The target is a peptidase from Gammaproteobacteria: MFKGWRYVYFTALWLAVAGQAAAHDLSHDEALKLHKKGKILSSQTFIDHALERHPKARLLELELEKKHHRYIYEVELLTVHGQVRELKFDASSGELLEDEEDD

The starting binder is a nanobody: QVQLVESGGGLVQPGGSLRLSCAASGITSDIRRMGWYRQAPGKQRELVARSYLDGVIKYADSVKGRFTISRDNDKSTVYLQMNSLKPEDTAVYYCNIKVATGGPFFVRSSWGQGTQVTVSS

The two are predicted to dock like this:
Amino acid sequence: MFKGWRYVYFTALWLAVAGQAAAHDLSHDEALKLHKKGKILSSQTFIDHALERHPKARLLELELEKKHHRYIYEVELLTVHGQVRELKFDASSGELLEDEEDD
Amino acid sequence: QVQLVESGGGLVQPGGSLRLSCAASGITSDIRRMGWYRQAPGKQRELVARSYLDGVIKYADSVKGRFTISRDNDKSTVYLQMNSLKPEDTAVYYCNIKVATGGPFFVRSSWGQGTQVTVSS
């Protein structure tokens, strides 16, 4: 079925705590712990960067995902033109990875 | 744990209709986004329909006017009404929800197992 994407292990690791081998979206508390440990930048950093690229946009969602050994922040915005943008950043380095219309 | 179970898939002739359901359990906070995605063999998963808590709804261009996303909050169920089905709509359809996890915009995703939709003569 999901050959290329079957490694999202959320169903098998629902007992897992705090971002172990689960390779799942992380909670707000888990994100704060990772930030406190210096593993990732603050969520506000990525919100600010996203709004700099899309002035006056409105924040819709913020999601932290662990993918193998990388943390990805996903920021979704509603632009003043009614377009939904999805930005993805490497949460540790701050590098912008994607800025796409989220159709 | 949040669990999602899709149902309502099946075999249908072109021009037919199907209604997919996604029953959610284990929800302990607000559902901020709900959506349907699909994946045909050999293709990447793609958005079909998405609904945000603030009323924003997005459809893929290929399904606009034919598909409608909706929800029943009392049953914790999200629906996809699919009309005027085409062979190109053949895929496994997946439900996805994003629930609040603490911060004002912070979410986590949950995915269903998928339900097969086949549109063939």

The site centers on a target strand running from R58 to L64, where leucines alternate with the acidic E61 and E63. Nearby target residues include D25, S27, Y73, E76 and V84, plus H28 and A31 on a helix. Numbering is sequential along each chain, not an antibody scheme. Every structure and binding outcome here comes from computation rather than experiment. Each round mutates the template, the best binder so far.

What do G103D and S109H do in the binder's CDR3 loop?

Prediction: The modelled interaction is about unchanged, and the template stays. D103 gains packing and a backbone hydrogen bond with target H28, while H109 still reaches the serine's partners, target D25 and E63. The pose shifts, trading contacts for no clear benefit.

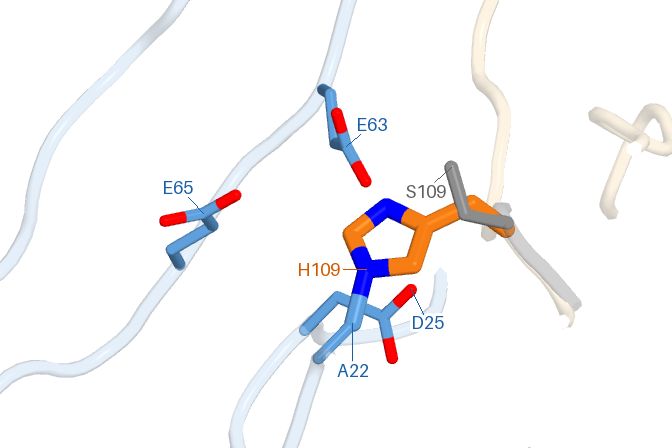
S109H beside target D25 and E63, with the old binder laid onto the new pose, the old side chain gray, the new one orange and target residues blue. The close-ups each come from a single predicted structure, whose polar contacts are dashed; the description keeps to bonds found in a majority of the models.

How do D54T and V56I in CDR2 fare with G102K in CDR3?

Prediction: The variant is expected to be a weaker binder and is dropped. In the template, D54 forms a salt bridge with target R58, V56 grazes target L78 and V84, and G102 grazes target H28. The variant cannot be placed reliably, so the cause is unclear.

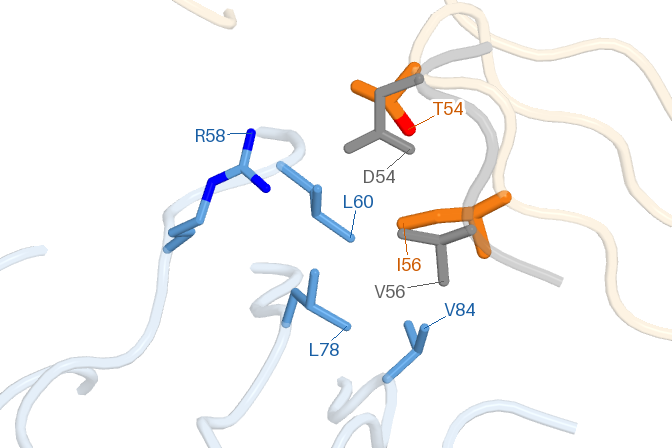
V56I and D54T near target R58, L60, L78 and V84.

What happens with V107P alone, in CDR3?

Prediction: The modelled interaction gets much weaker, so valine stays. V107 rests against target E61 and E63 and hydrogen-bonds to target L62, backbone to backbone, as neighboring strands do. Proline lacks a backbone NH and suits strands poorly, which may explain why no dependable pose emerges.

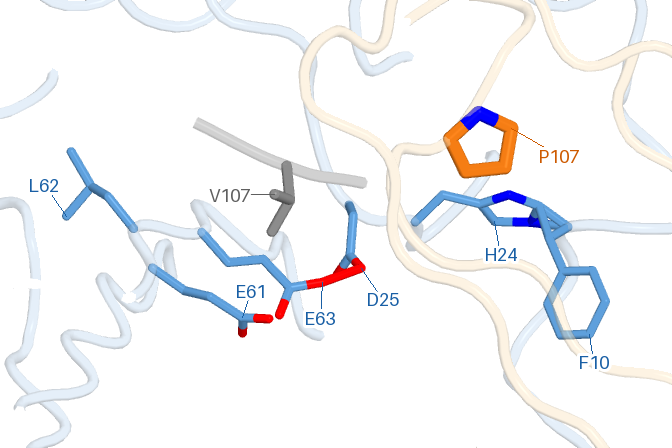
V107P laid onto the template's pose, beside target E61, L62 and E63.

What about D54N, F105Y and S109W together?

Prediction: A much weaker binder is expected, and none is kept. The mutations remove the charge facing target R58, add a hydroxyl to the ring lying against target L59 and E61, and put bulk where serine bonds to target D25 and E63. Without a trustworthy pose, their effects cannot be separated.

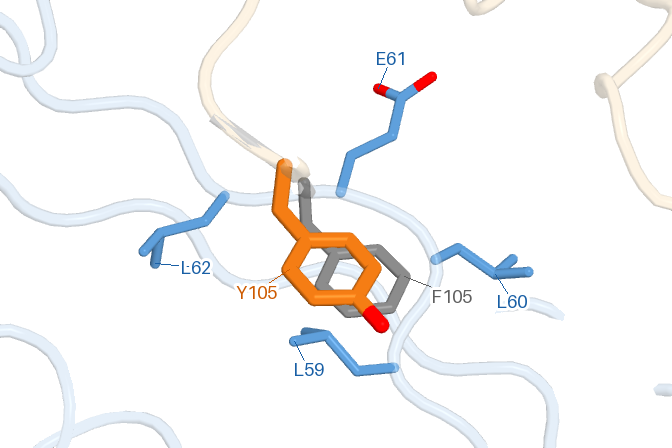
F105Y beside target L59 through L62.

How does the binder respond to V107Y?

Prediction: The modelled interaction becomes much weaker, and the template stands. No convincing pose is found. A large ring may fit poorly where compact valine sits against target E61 and E63, disturbing the backbone pairing with L62.

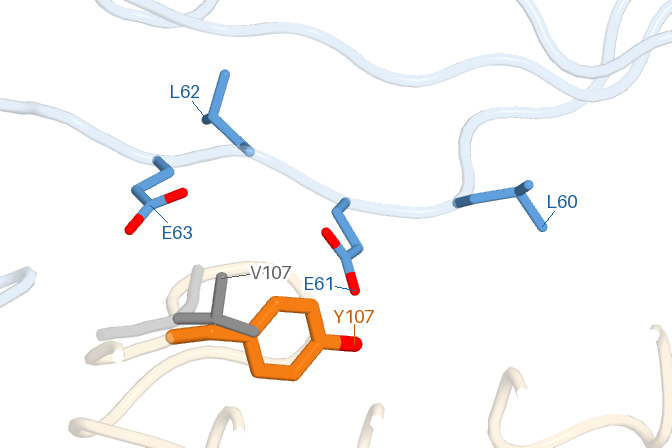
V107Y laid onto the template's pose, beside target L60 through E63.

What follows from pairing D54E with S109G?

Prediction: The modelled interaction gets stronger, and both mutations enter the template. E54 gives up the salt bridge with target R58 and only brushes R58 and L60. G109 loses serine's side-chain hydrogen bonds, but its backbone now bonds to target E63 as well as D25. Elsewhere, binder R32 bonds to the backbone of target L60, and binder K98 settles against target E63. Glycine may let the loop sit closer, though neither mutation is tested alone.

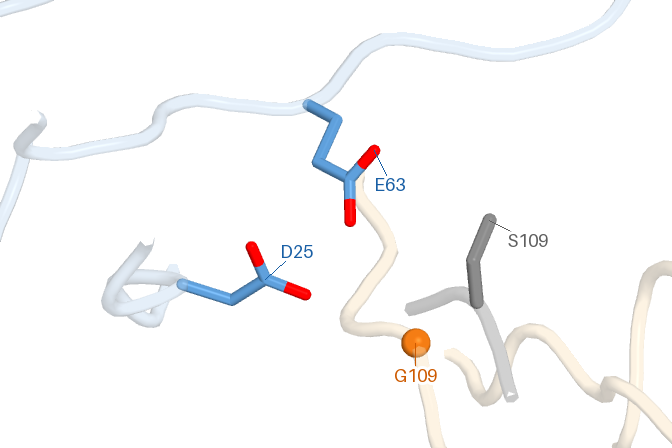
S109G with target D25 and E63.

What does F106Y, one added hydroxyl in CDR3, change?

Prediction: This variant is expected to be a weaker binder, so F106 remains. Phenylalanine fills a pocket formed by target S27, H28, A31, L62, L64 and Y73. Tyrosine gains hydrogen bonds to target S43 and Y73 but loses packing with S27, A31 and L64. The new bonds apparently do not repay the poorer fit.

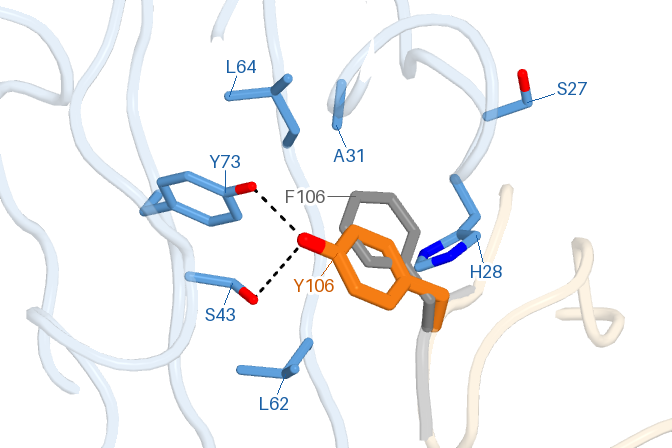
F106Y among target S27, H28, A31, S43, L62, L64 and Y73.

Where does a round of Y52W, in CDR2, and F106N lead?

Prediction: The modelled interaction weakens, and both are discarded. W52 keeps contact with target L60, adds V84, and hydrogen-bonds to E61 instead of E76. N106 touches and bonds to target H28 alone. Vacating the pocket is a plausible cost, although W52's share is unknown.

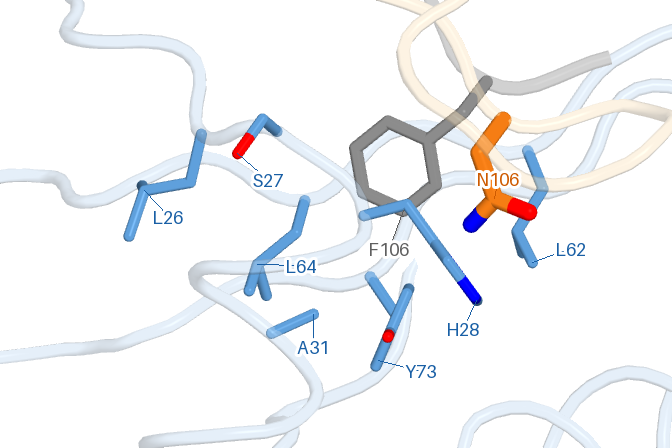
F106N with target H28, A31, L62, L64 and Y73.

What is the effect of V99I in CDR3?

Prediction: Expected binding stays about level, and the template is retained. Neither side chain makes lasting contact with the target. Binder K98 loses its salt bridge with target E61, at no evident cost.

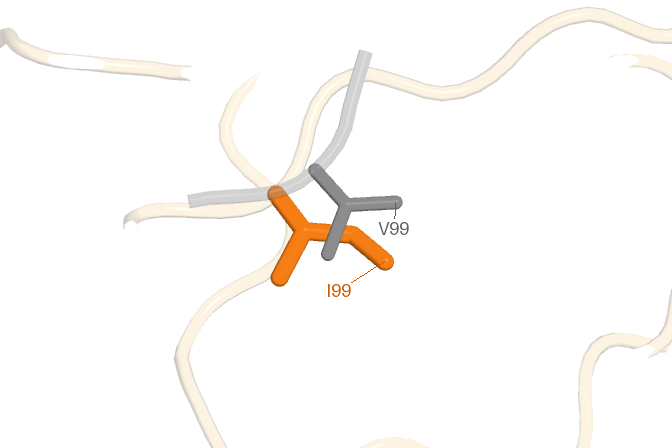
V99I, with no target residue close enough to draw.

How do G102A, G103D and F106R work out together?

Prediction: The variant is expected to be a much weaker binder and is set aside. In the template, both glycines lie by target H28, with G103 bonding to it through the backbone. The new pose is uncertain. Arginine's charge probably suits the largely nonpolar pocket around binder F106 poorly, but replacing two glycines could also strain the loop.

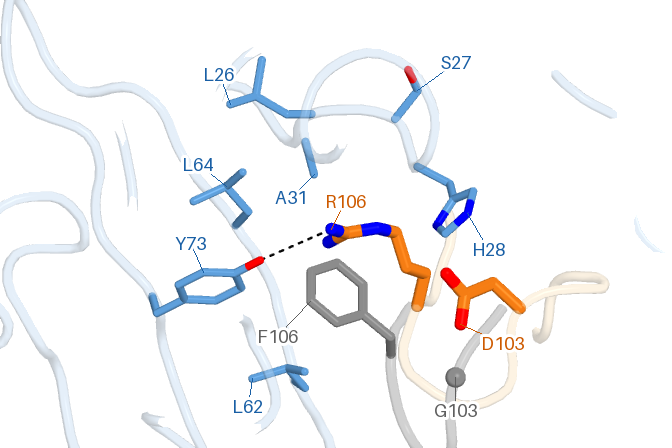
F106R and G103D near target H28, A31, L62 and Y73.

What comes of R33G in CDR1?

Prediction: A stronger binder is expected, and G33 joins the template. R33 forms salt bridges with target E61 and E76, whereas glycine hardly reaches E61. Binder R50 switches its salt bridge from target D102 to E61, binder K98 loses its own with E61, and binder Y52 gains contact with target V84. Removing the long arginine may give its neighbors room to settle.

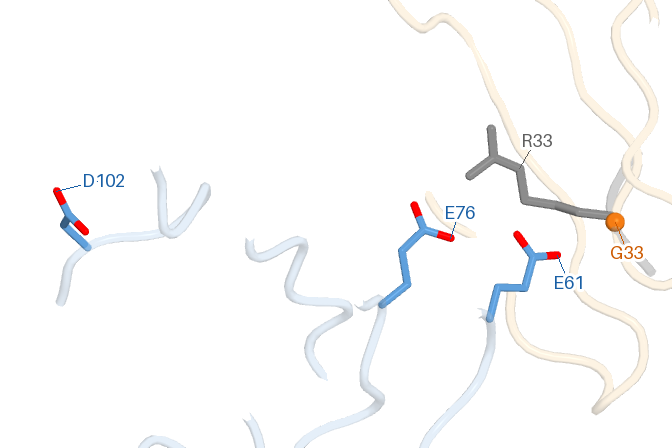
R33G with target E61, E76 and D102.

What does F106V do on this template?

Prediction: The modelled interaction gets much weaker, and phenylalanine is kept. Of the pocket residues the ring touches, valine reaches only target H28. Being hydrophobic seems insufficient here without the size and shape to fill the space.

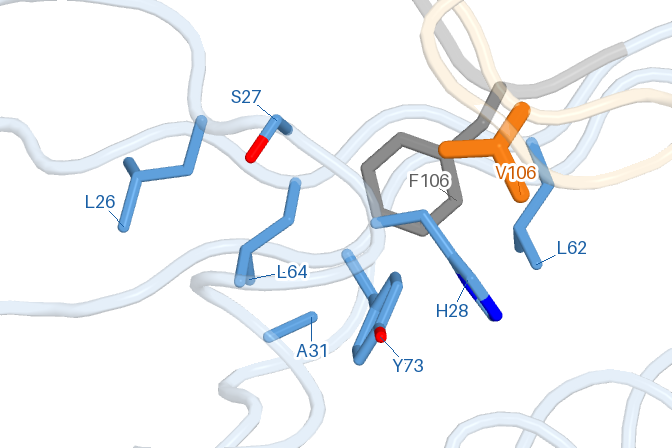
F106V among target S27, H28, A31, L62, L64 and Y73.

And if K58G in CDR2 accompanies F106H?

Prediction: The pair is expected to make a much weaker binder, so neither carries forward. Binder K58 lies against target V84 and forms a salt bridge with target E100, both through a side chain that glycine lacks. Histidine offers the pocket a smaller, more polar ring. Either could matter, and the variant has no reliable placement.

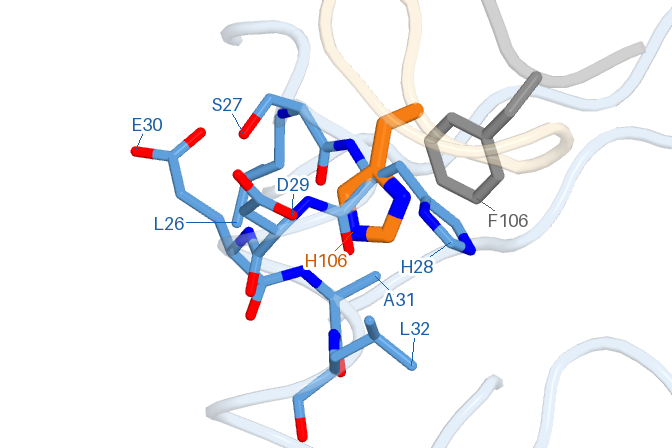
F106H laid onto the template's pose, near target S27, H28 and A31.

How does the combination of G33S, Y52F and V99I fare?

Prediction: The modelled interaction grows stronger, and all three enter the template. S33 hydrogen-bonds to target E61, while binder R50 loses its salt bridge there. F52 gives up tyrosine's hydrogen bond to target E76 but keeps its packing against L60, E61, E76 and V84. I99 still makes no steady contact. V99I changes little alone on an earlier template, which points toward positions 33 and 52 without separating them.

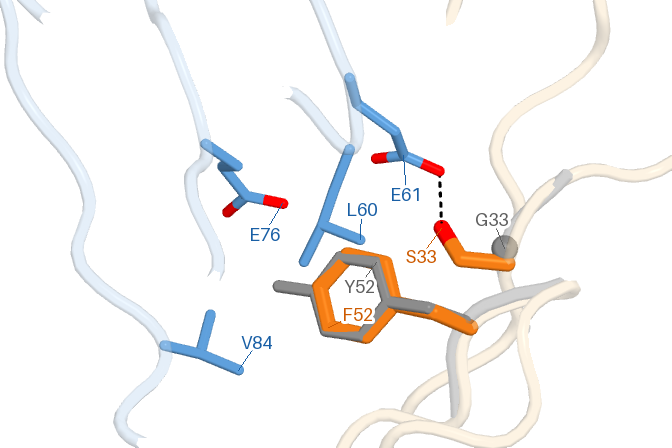
Y52F and G33S with target L60, E61, E76 and V84.

What happens with V107M?

Prediction: Expect a much weaker binder, leaving the template as it is. As with proline and tyrosine, no pose is dependable. The shared lesson may be that short, beta-branched valine both favors the strand shape that pairs with target L62 and fits against E61 and E63.

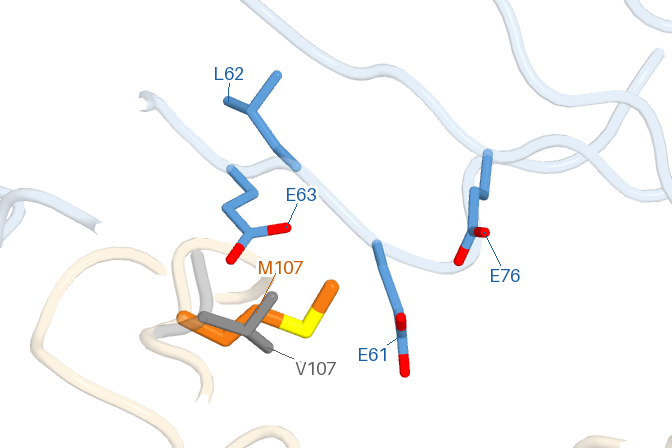
V107M beside target E61, L62, E63 and E76.

What do F52D, G103S and F106W produce?

Prediction: The modelled interaction becomes much weaker, and none is adopted. Aspartate replaces a well-packed ring with a negative charge near target E61 and E76, serine replaces a glycine skimming target H28, and tryptophan may overfill the pocket. With the pose unresolved, repulsion and crowding remain inferences.

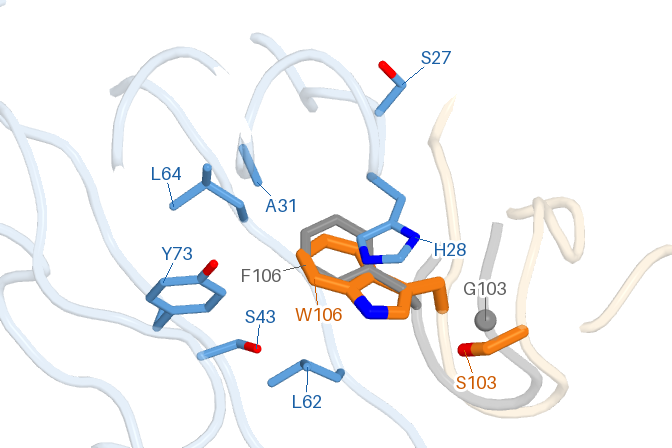
F106W and G103S near target H28, A31, L62, L64 and Y73.

The best design carries R33S, Y52F, D54E, V99I and S109G, has a confidently modelled interface, and is expected to be a much stronger binder than the start: QVQLVESGGGLVQPGGSLRLSCAASGITSDIRSMGWYRQAPGKQRELVARSFLEGVIKYADSVKGRFTISRDNDKSTVYLQMNSLKPEDTAVYYCNIKIATGGPFFVRGSWGQGTQVTVSS

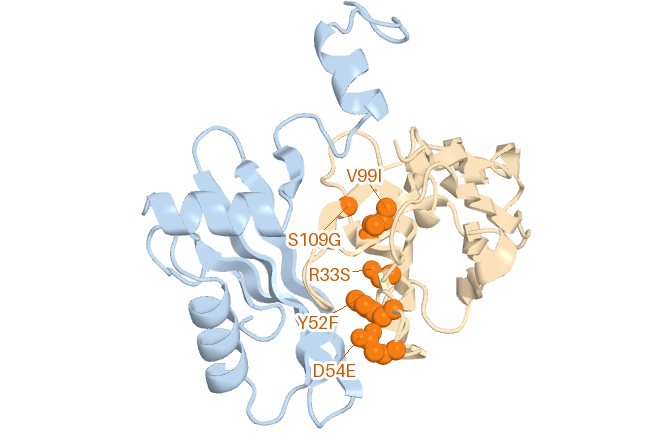
The whole final complex, with the target pale blue, the binder pale orange and side chains that differ from the start as orange spheres.

The predictions favor a binder whose CDR3 pairs with target L62 through the backbones of F105 and V107. Position 106 wants phenylalanine to fill the pocket between the target's helix and strand, and position 107 wants compact valine. Binder K98, T101 and R108 support this core, along with a glycine at 109 whose backbone bonds to target D25 and E63.

Outside CDR3, they favor a small residue at binder position 33 facing target E61, and an aromatic ring at 52 over target L60, E61, E76 and V84. Binder K58 pairs with target E100, though its value is not tested alone.

Avoid proline or larger side chains at 107, and smaller, larger or more polar replacements at 106, where the cleanest evidence comes from valine and tyrosine. A negative charge at 52 is also suspect. Against this target, predicted binding seems to depend more on close fit than on extra hydrogen bonds or salt bridges.